# Editing a minibinder against a phage tail assembly protein

The target is a phage tail assembly protein from Enterobacterales.

Target sequence, possibly a single domain: MNYPANTKVIPLSRPCLMGSIEVTQVEMREPTVRDRILFEKQQGSALEKEMGIITSLCGIEKEDLLLLSAWDYSQMVETMNDFLLLPPAARAAKWKEQKEESGKATLKSASSGTTPASATGAV

Starting binder sequence: PLERFEKLAREFLKRLDRMEEEREEEGMSGKEFYYYVMNTTGLAFAKIGAEFKDVMGLPDPEARRRARKLYRRVMKKMNRYKREYEEDRAAS

Co-folded model of the target and the binder:
């Protein structure tokens, strides 16, 4: 059994073909101190270094990351920032609210959300 | 890039404020608190530095001025935590 407290599943707005595998979601692991060291050792712009960390956290290749919509990328960045900037209890509460809101979106007889991440838009 | 930097830095400052409250409630030493801050938020701090550098490379002097002002607030807190760590370590 995996240890769910250390990961977050990020649904994609559209299926993406990564290599020969169709992907509808990515799973991001919690950053560690080692990830900070790897970030600092990377060369390039802040965006390039950010992409390097996100590929590592999600277990995907950079070329596959570049296939994602800007919206999906922004959701991955937001999730990374939640890990980095919210205490564990606060981010758990945020993510629980996101999941409950997605479930409650069916109050109108059908799912009203177009994607599983409906309430958490990239800001 | 200025907007990204400002958002990240402001959220980071909010996180630091909450961590300072935890320090007071739990009675953390300067050594304990610095380890807590760096182990928990060190990657975010590194990202802020990288994004600050990107903004400083822009030709827009107003963007650079706004970024510099906000970055000073971040560094003021981080330098204070490091100083308190050093003082605590020297006393032990």
């Amino acid at each position: 059994m995996n240890y769910p407290a250390n990961t977050k599943v990020i649904p994609l707005s559209r299926p993406c073909l990564m290599g020969s595998i169709e992907v509808t979601q990515v799973e991001m692991r919690e950053p560690t101190v080692r990830d900070r060291i790897l970030f600092e050792k990377q060369q390039g712009s802040a965006l390039e270094k950010e992409m390097g960390i996100i590929t590592s956290l999600c277990g995907i290749e950079k070329e596959d990351l570049l296939l994602l919509s800007a919206w999906d990328y922004s959701q991955m960045v937001e999730t990374m920032n939640d890990f980095l900037l919210l205490p564990p209890a606060a981010r758990a509460a945020k993510w629980k609210e996101q999941k409950e809101e997605s479930g409650k979106a069916t109050l109108k007889s059908a799912s009203s959300g177009t994607t599983p991440a409906s309430a958490t838009g990239a800001v | 890039p200025l907007e990204r930097f400002e958002k990240l830095a402001r959220e980071f400052l909010k996180r630091l404020d909450r961590m300072e409250e935890e320090r007071e409630e739990e009675g953390m030493s300067g050594k304990e608190f610095y380890y807590y801050v760096m182990n928990t938020t060190g990657l975010a701090f590194a990202k802020i530095g990288a994004e600050f550098k990107d903004v400083m490379g822009l030709p827009d002097p107003e963007a650079r001025r706004r970024a510099r002002k906000l970055y000073r607030r971040v560094m003021k807190k981080m330098n204070r935590y490091k100083r308190e760590y050093e003082e605590d370590r020297a006393a032990s």

Every structure and every effect on binding described here is predicted by computation, not measured.

## Step 1: Lysine in place of Ala44

What happens with lysine in place of Ala44, on the binder's second helix?

Prediction: The edit is expected to impair binding, so the starting design remains the parent, the best design so far. Ala44 rests against the target's Leu84, whereas the lysine variant cannot be placed reliably. A long, charged side chain probably suits this nonpolar spot poorly.

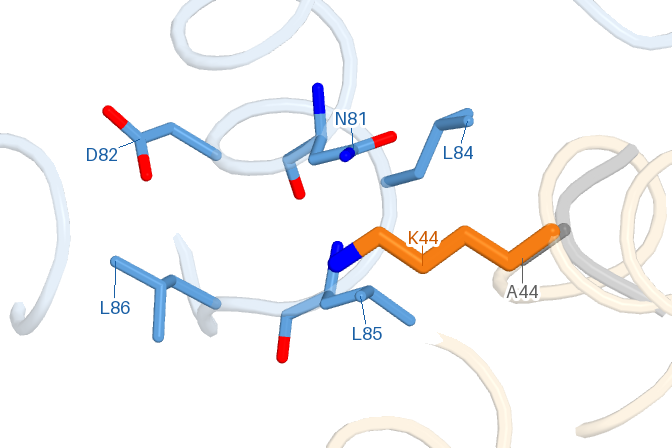
Lysine (orange) in place of binder Ala44 (gray), laid onto the parent's pose, with target residues including Leu84 and Leu85 in blue. Here and below, any dashes link polar atoms that lie close in one sampled model; some don't hold up in repeat predictions, and the text doesn't count them.

## Step 2: Arginine in place of Glu11

How does the binder fare with arginine in place of Glu11, on its first helix?

Prediction: This charge reversal is predicted to improve binding and is carried forward. Glu11 only grazes the target's Leu85. Arg11 lies against target Asn81 and Leu85 and forms a salt bridge with Asp82, while binder Ala44 also gains contact with Leu85. These gains appear to outweigh the nearby positive charge of target Lys94.

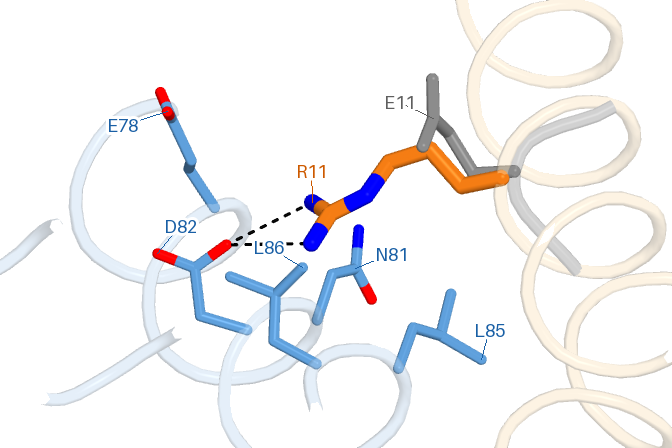
Arginine in place of binder Glu11, beside target Asn81, Asp82 and Leu85.

## Step 3: Alanine in place of Lys47

What does alanine in place of Lys47, on the second helix, do?

Prediction: It is predicted to be severely damaging, and the parent stays. Lys47 packs against the target's Phe39 and Met80, pairs with Glu50 in a salt bridge and hydrogen-bonds to Asn81. Alanine offers neither the long hydrocarbon stem nor the charged tip, which likely explains why no dependable complex emerges.

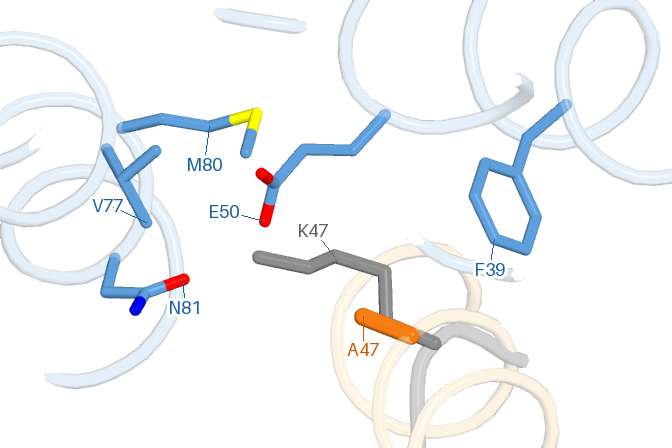
Alanine in place of binder Lys47, laid onto the parent's pose near target Phe39, Glu50, Met80 and Asn81.

## Step 4: Tyrosine in place of Met38, tryptophan in place of Leu43

What follows when these two aromatic residues enter the second helix?

Prediction: Together they are expected to impair binding, and neither is kept. Trp43 retains leucine's contacts with target Pro31, Arg36, Phe39 and Leu84 and adds Asp35, Ile53 and Met80. Tyr38 merely brushes target Arg36, losing the backbone hydrogen bond that Met38 makes to it.

Elsewhere, binder Lys7 gains a salt bridge to target Glu78, and binder Lys47 packs against Glu50. However, the binder's Arg15, Ala44 and Ala46 lose their packing on the target's Leu85, Leu84 and Phe39, respectively. The added bulk may shift the overall fit, though neither edit can be blamed alone.

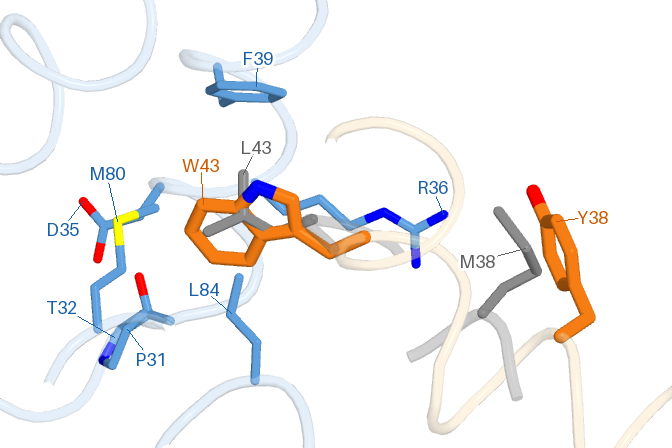
Tryptophan in place of binder Leu43 and tyrosine in place of Met38, with target Pro31, Arg36, Phe39 and Leu84.

## Step 5: Glutamine in place of Arg11, glutamate in place of Met38

How does the design respond to these edits on its first and second helices?

Prediction: The pair is predicted to be damaging and is set aside. Gln11 still touches target Leu85 but gives up arginine's packing on Asn81 and salt bridge to Asp82. Binder Ala44 also loses Leu85. Glu38 preserves the backbone hydrogen bond to target Arg36, so the contacts point toward position 11, although this step does not isolate it.

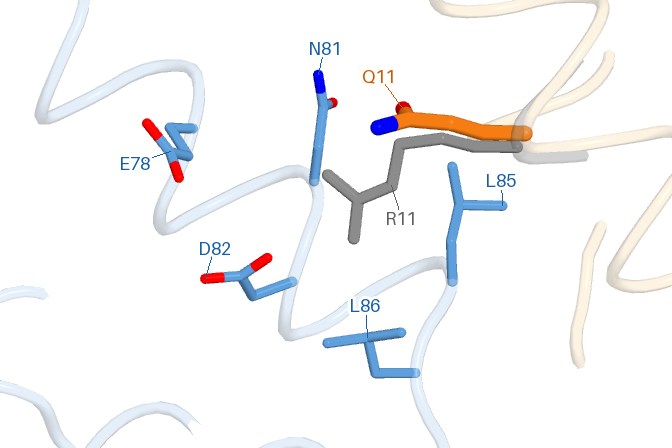
Glutamine in place of binder Arg11, near target Asn81, Asp82 and Leu85.

## Step 6: Methionine in place of Arg11, valine in place of Lys47

What if both of these positive interface residues become nonpolar?

Prediction: Binding is predicted to be greatly impaired, so the parent is unchanged. In the parent, Arg11 and Lys47 form salt bridges with target Asp82 and Glu50, respectively. The variant has no trustworthy bound arrangement, plausibly because neither new side chain can pair with an acid.

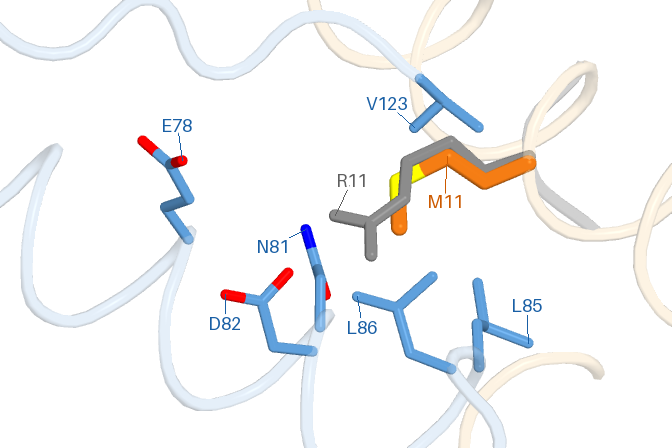
Methionine in place of binder Arg11, with target Asn81, Asp82 and Leu85.

## Step 7: Tryptophan in place of Asn39

What comes of tryptophan in place of Asn39, on the binder's second helix?

Prediction: The edit is expected to be highly damaging and is dropped. Asn39 makes only glancing contact with target Val33, and with tryptophan the binder's placement becomes uncertain. So faint a contact hardly explains the result, though there may be too little room for a large ring.

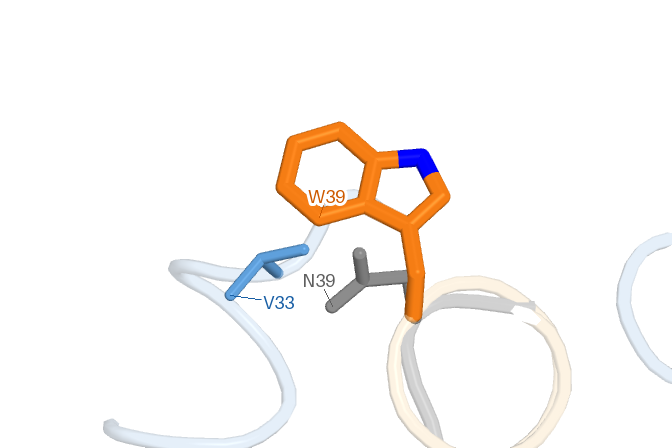
Tryptophan in place of binder Asn39, laid onto the parent's pose beside target Val33.

## Step 8: Glutamate in place of Arg18, valine in place of Arg89

What is the effect of replacing these arginines on the first and third helices?

Prediction: The combination is predicted to be advantageous and becomes the parent. Neither position holds a steady contact with the target before or after, so contacts do not explain the gain. A change in the binder's overall charge or internal interactions might contribute.

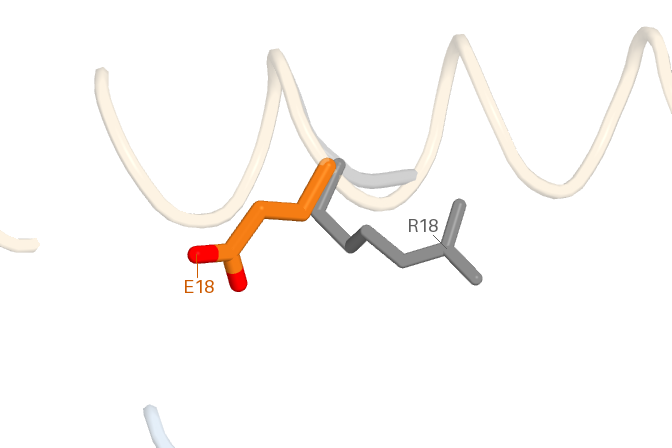
Glutamate in place of binder Arg18, with no target residue close enough to draw.

## Step 9: Glutamine in place of Arg11, threonine in place of Arg15

How do these two neutral, polar residues fare on the first helix?

Prediction: They are expected to impair binding sharply, and both arginines stay. In the parent, Arg11 engages target Asn81, Asp82 and Leu85, while Arg15 lies along Leu85 and Pro87. The variant cannot be positioned with confidence. Shortening and neutralizing both side chains may remove much of this helix's hold on the target.

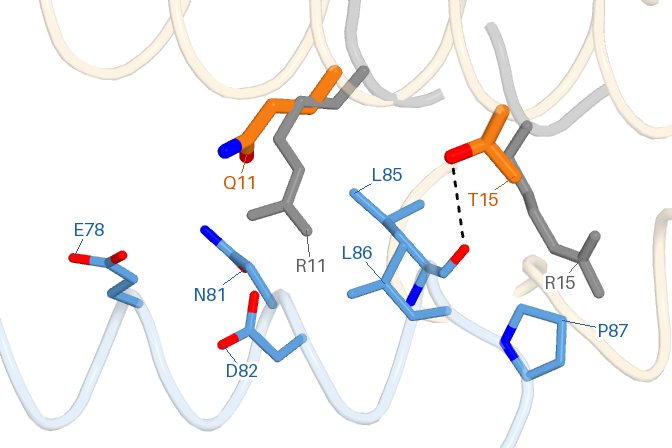
Glutamine in place of binder Arg11 and threonine in place of Arg15, with target Asp82, Leu85 and Pro87.

## Step 10: Tyrosine in place of Ala46, arginine in place of Asp54

What happens when the binder's second helix carries these larger side chains?

Prediction: The edits are predicted to be very damaging, and neither is retained. Binder Ala46 sits against target Phe39 and Glu40. Binder Asp54 touches target Ser45 and hydrogen-bonds to the backbone of the target's own Ala46. No reliable complex results from the edits. Arginine is unlikely to reproduce aspartate's short-range hydrogen bond, and tyrosine may add crowding.

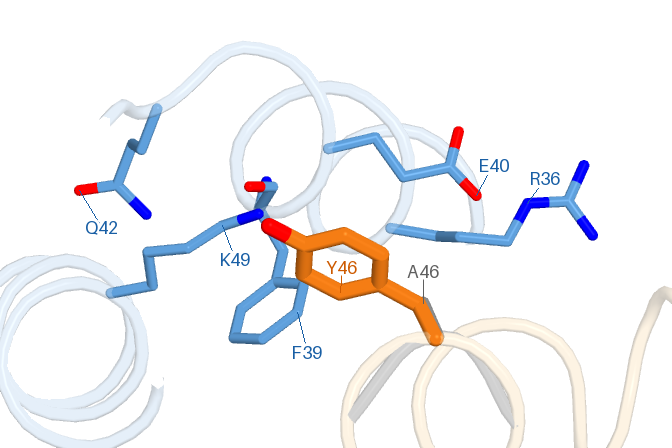
Tyrosine in place of binder Ala46, laid onto the parent's pose near target Arg36, Phe39 and Glu40.

## Step 11: Tryptophan in place of Arg11, glutamine in place of Asp54

What results from removing these charges from the first and second helices?

Prediction: A large impairment of binding is predicted, and the parent stands. The variant finds no convincing position on the target. Tryptophan cannot replace Arg11's salt bridge to target Asp82, and the longer, neutral glutamine may miss Asp54's hydrogen bond to the backbone of target Ala46. Each edit's share is unknown.

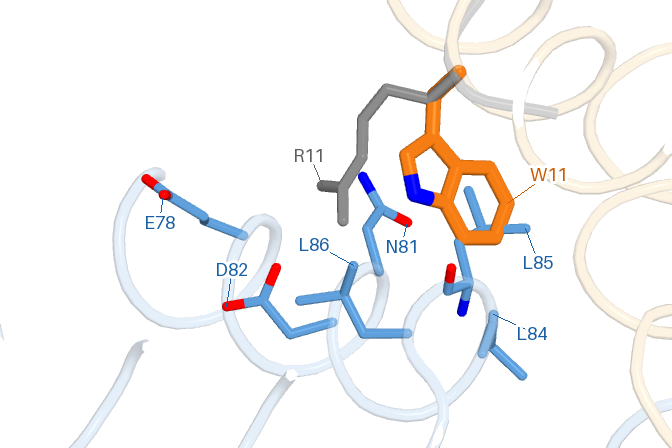
Tryptophan in place of binder Arg11, laid onto the parent's pose near target Asn81, Asp82 and Leu85.

## Step 12: Serine in place of Ala44

What does the hydroxyl of serine in place of Ala44 do on the second helix?

Prediction: This small edit is expected to be severely damaging and is not kept. Ala44 nestles against target Leu84 and Leu85, while the serine variant yields no dependable pose. Since lysine also fares poorly here, the likely lesson is that these leucines disfavor a polar neighbor, even a small one.

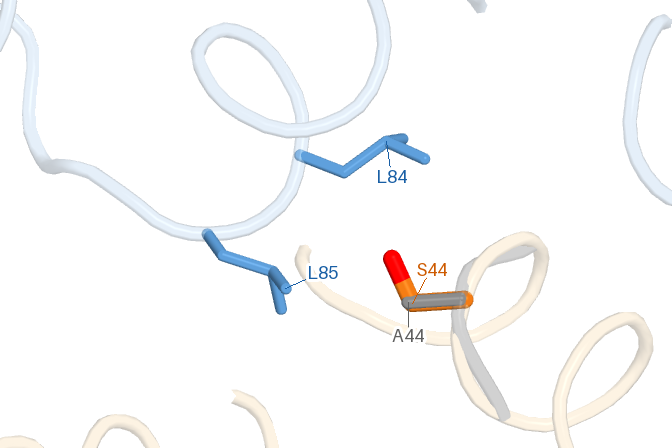
Serine in place of binder Ala44, laid onto the parent's pose beside target Leu84 and Leu85.

## Step 13: Alanine in place of Arg4, glutamate in place of Tyr35

How does the binder fare with these edits on its first and second helices?

Prediction: The two are predicted to improve binding, and both join the parent. Arg4's salt bridge to target Glu50 disappears, and Ala4 makes no lasting contact. Neither does position 35, before or after. The contacts leave the gain unexplained, but suggest that this salt bridge is dispensable, perhaps because binder Lys47 still pairs with Glu50.

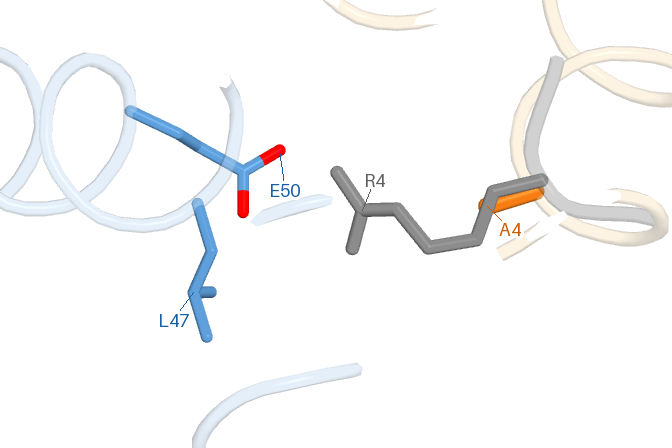
Alanine in place of binder Arg4, with target Leu47 and Glu50.

## Step 14: Tyrosine in place of Ala46

What does tyrosine in place of the binder's Ala46 do on its own?

Prediction: It is expected to impair binding, so alanine stays. Tyrosine keeps the contacts with target Phe39 and Glu40 and adds Arg36, but its ring may hinder the close approach that alanine allows. The setback is smaller than in step 10, hinting that arginine in place of Asp54 contributes there, though the parents differ.

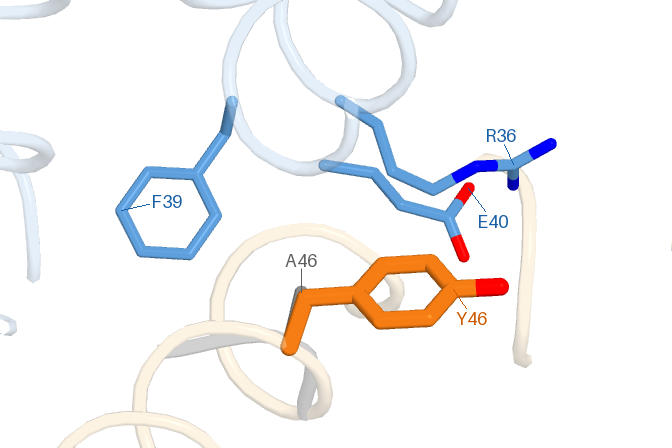
Tyrosine in place of binder Ala46, beside target Arg36, Phe39 and Glu40.

## Step 15: Tryptophan in place of Arg15, methionine in place of Ala50

What follows from putting these large hydrophobic residues on the first and second helices?

Prediction: The pair is predicted to be highly damaging and is discarded. In the parent, Arg15 rests on target Leu85 and Pro87, and Ala50 fits against target Phe39 and Ala46. The variant's placement is unreliable. Either edit could be responsible, with methionine possibly wedging the helices apart or tryptophan fitting less readily than flexible arginine.

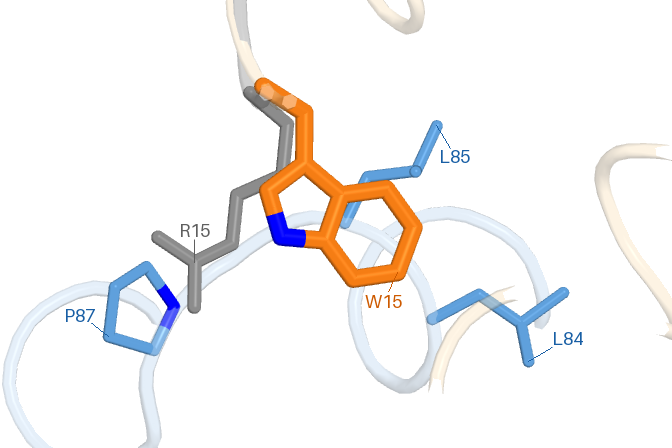
Tryptophan in place of binder Arg15, laid onto the parent's pose near target Leu84, Leu85 and Pro87.

## Step 16: Glutamine in place of Glu18, methionine in place of Asn39

What do these two edits at the rim of the interface do?

Prediction: Binding is predicted to be impaired, leaving the parent as it is. Binder position 18 skims target Pro87 with either side chain. Met39 packs against target Val33, whereas Asn39 only brushes Val33 and Arg36. The contacts do not account for the loss. Together with step 7, it suggests that position 39 disfavors larger nonpolar residues, although Gln18 may play a part.

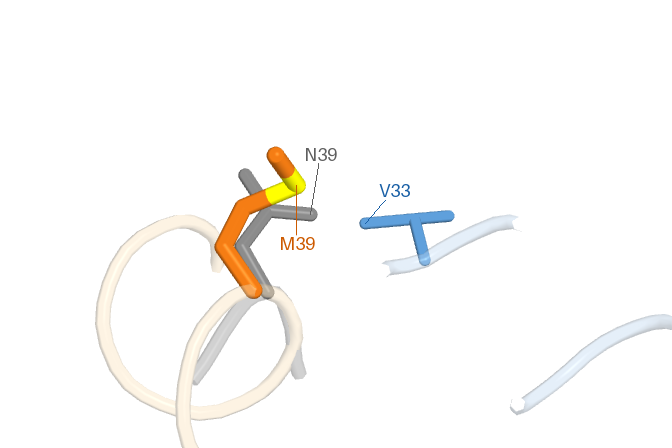
Methionine in place of binder Asn39, beside target Val33.

## Which design ranks highest?

The design from step 13 ranks highest and is predicted to bind far better than the start. It carries alanine in place of Arg4, arginine in place of Glu11, glutamate in place of Arg18, glutamate in place of Tyr35 and valine in place of Arg89.

Final binder sequence: PLEAFEKLARRFLKRLDEMEEEREEEGMSGKEFYEYVMNTTGLAFAKIGAEFKDVMGLPDPEARRRARKLYRRVMKKMNRYKREYEEDVAAS

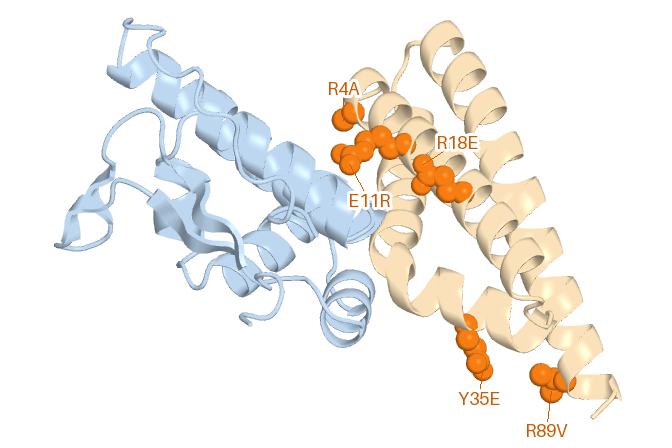
The whole final complex, with the target pale blue, the binder pale orange and side chains that differ from the start as orange spheres.

## What does this target want from a binder?

The predictions favor long, positive side chains that both pack and pair with an acid: binder Arg11 at target Leu85 and Asp82, and binder Lys47 at target Phe39, Met80 and Glu50. They also favor alanine at binder position 44, against target Leu84 and Leu85, and at position 46, against target Phe39 and Glu40. Single edits support all four preferences.

Paired edits give weaker grounds for keeping the binder's Arg15, Leu43 and Ala50 for packing, and Asp54 for its hydrogen bond to the target's backbone.

The predictions disfavor polarity at binder position 44, bulk at 39 and 46, and loss of the positive residues at 11 and 47. Extra contacts alone do not ensure better predicted binding: this target appears to prefer a close-fitting second helix, supported by well-placed salt bridges.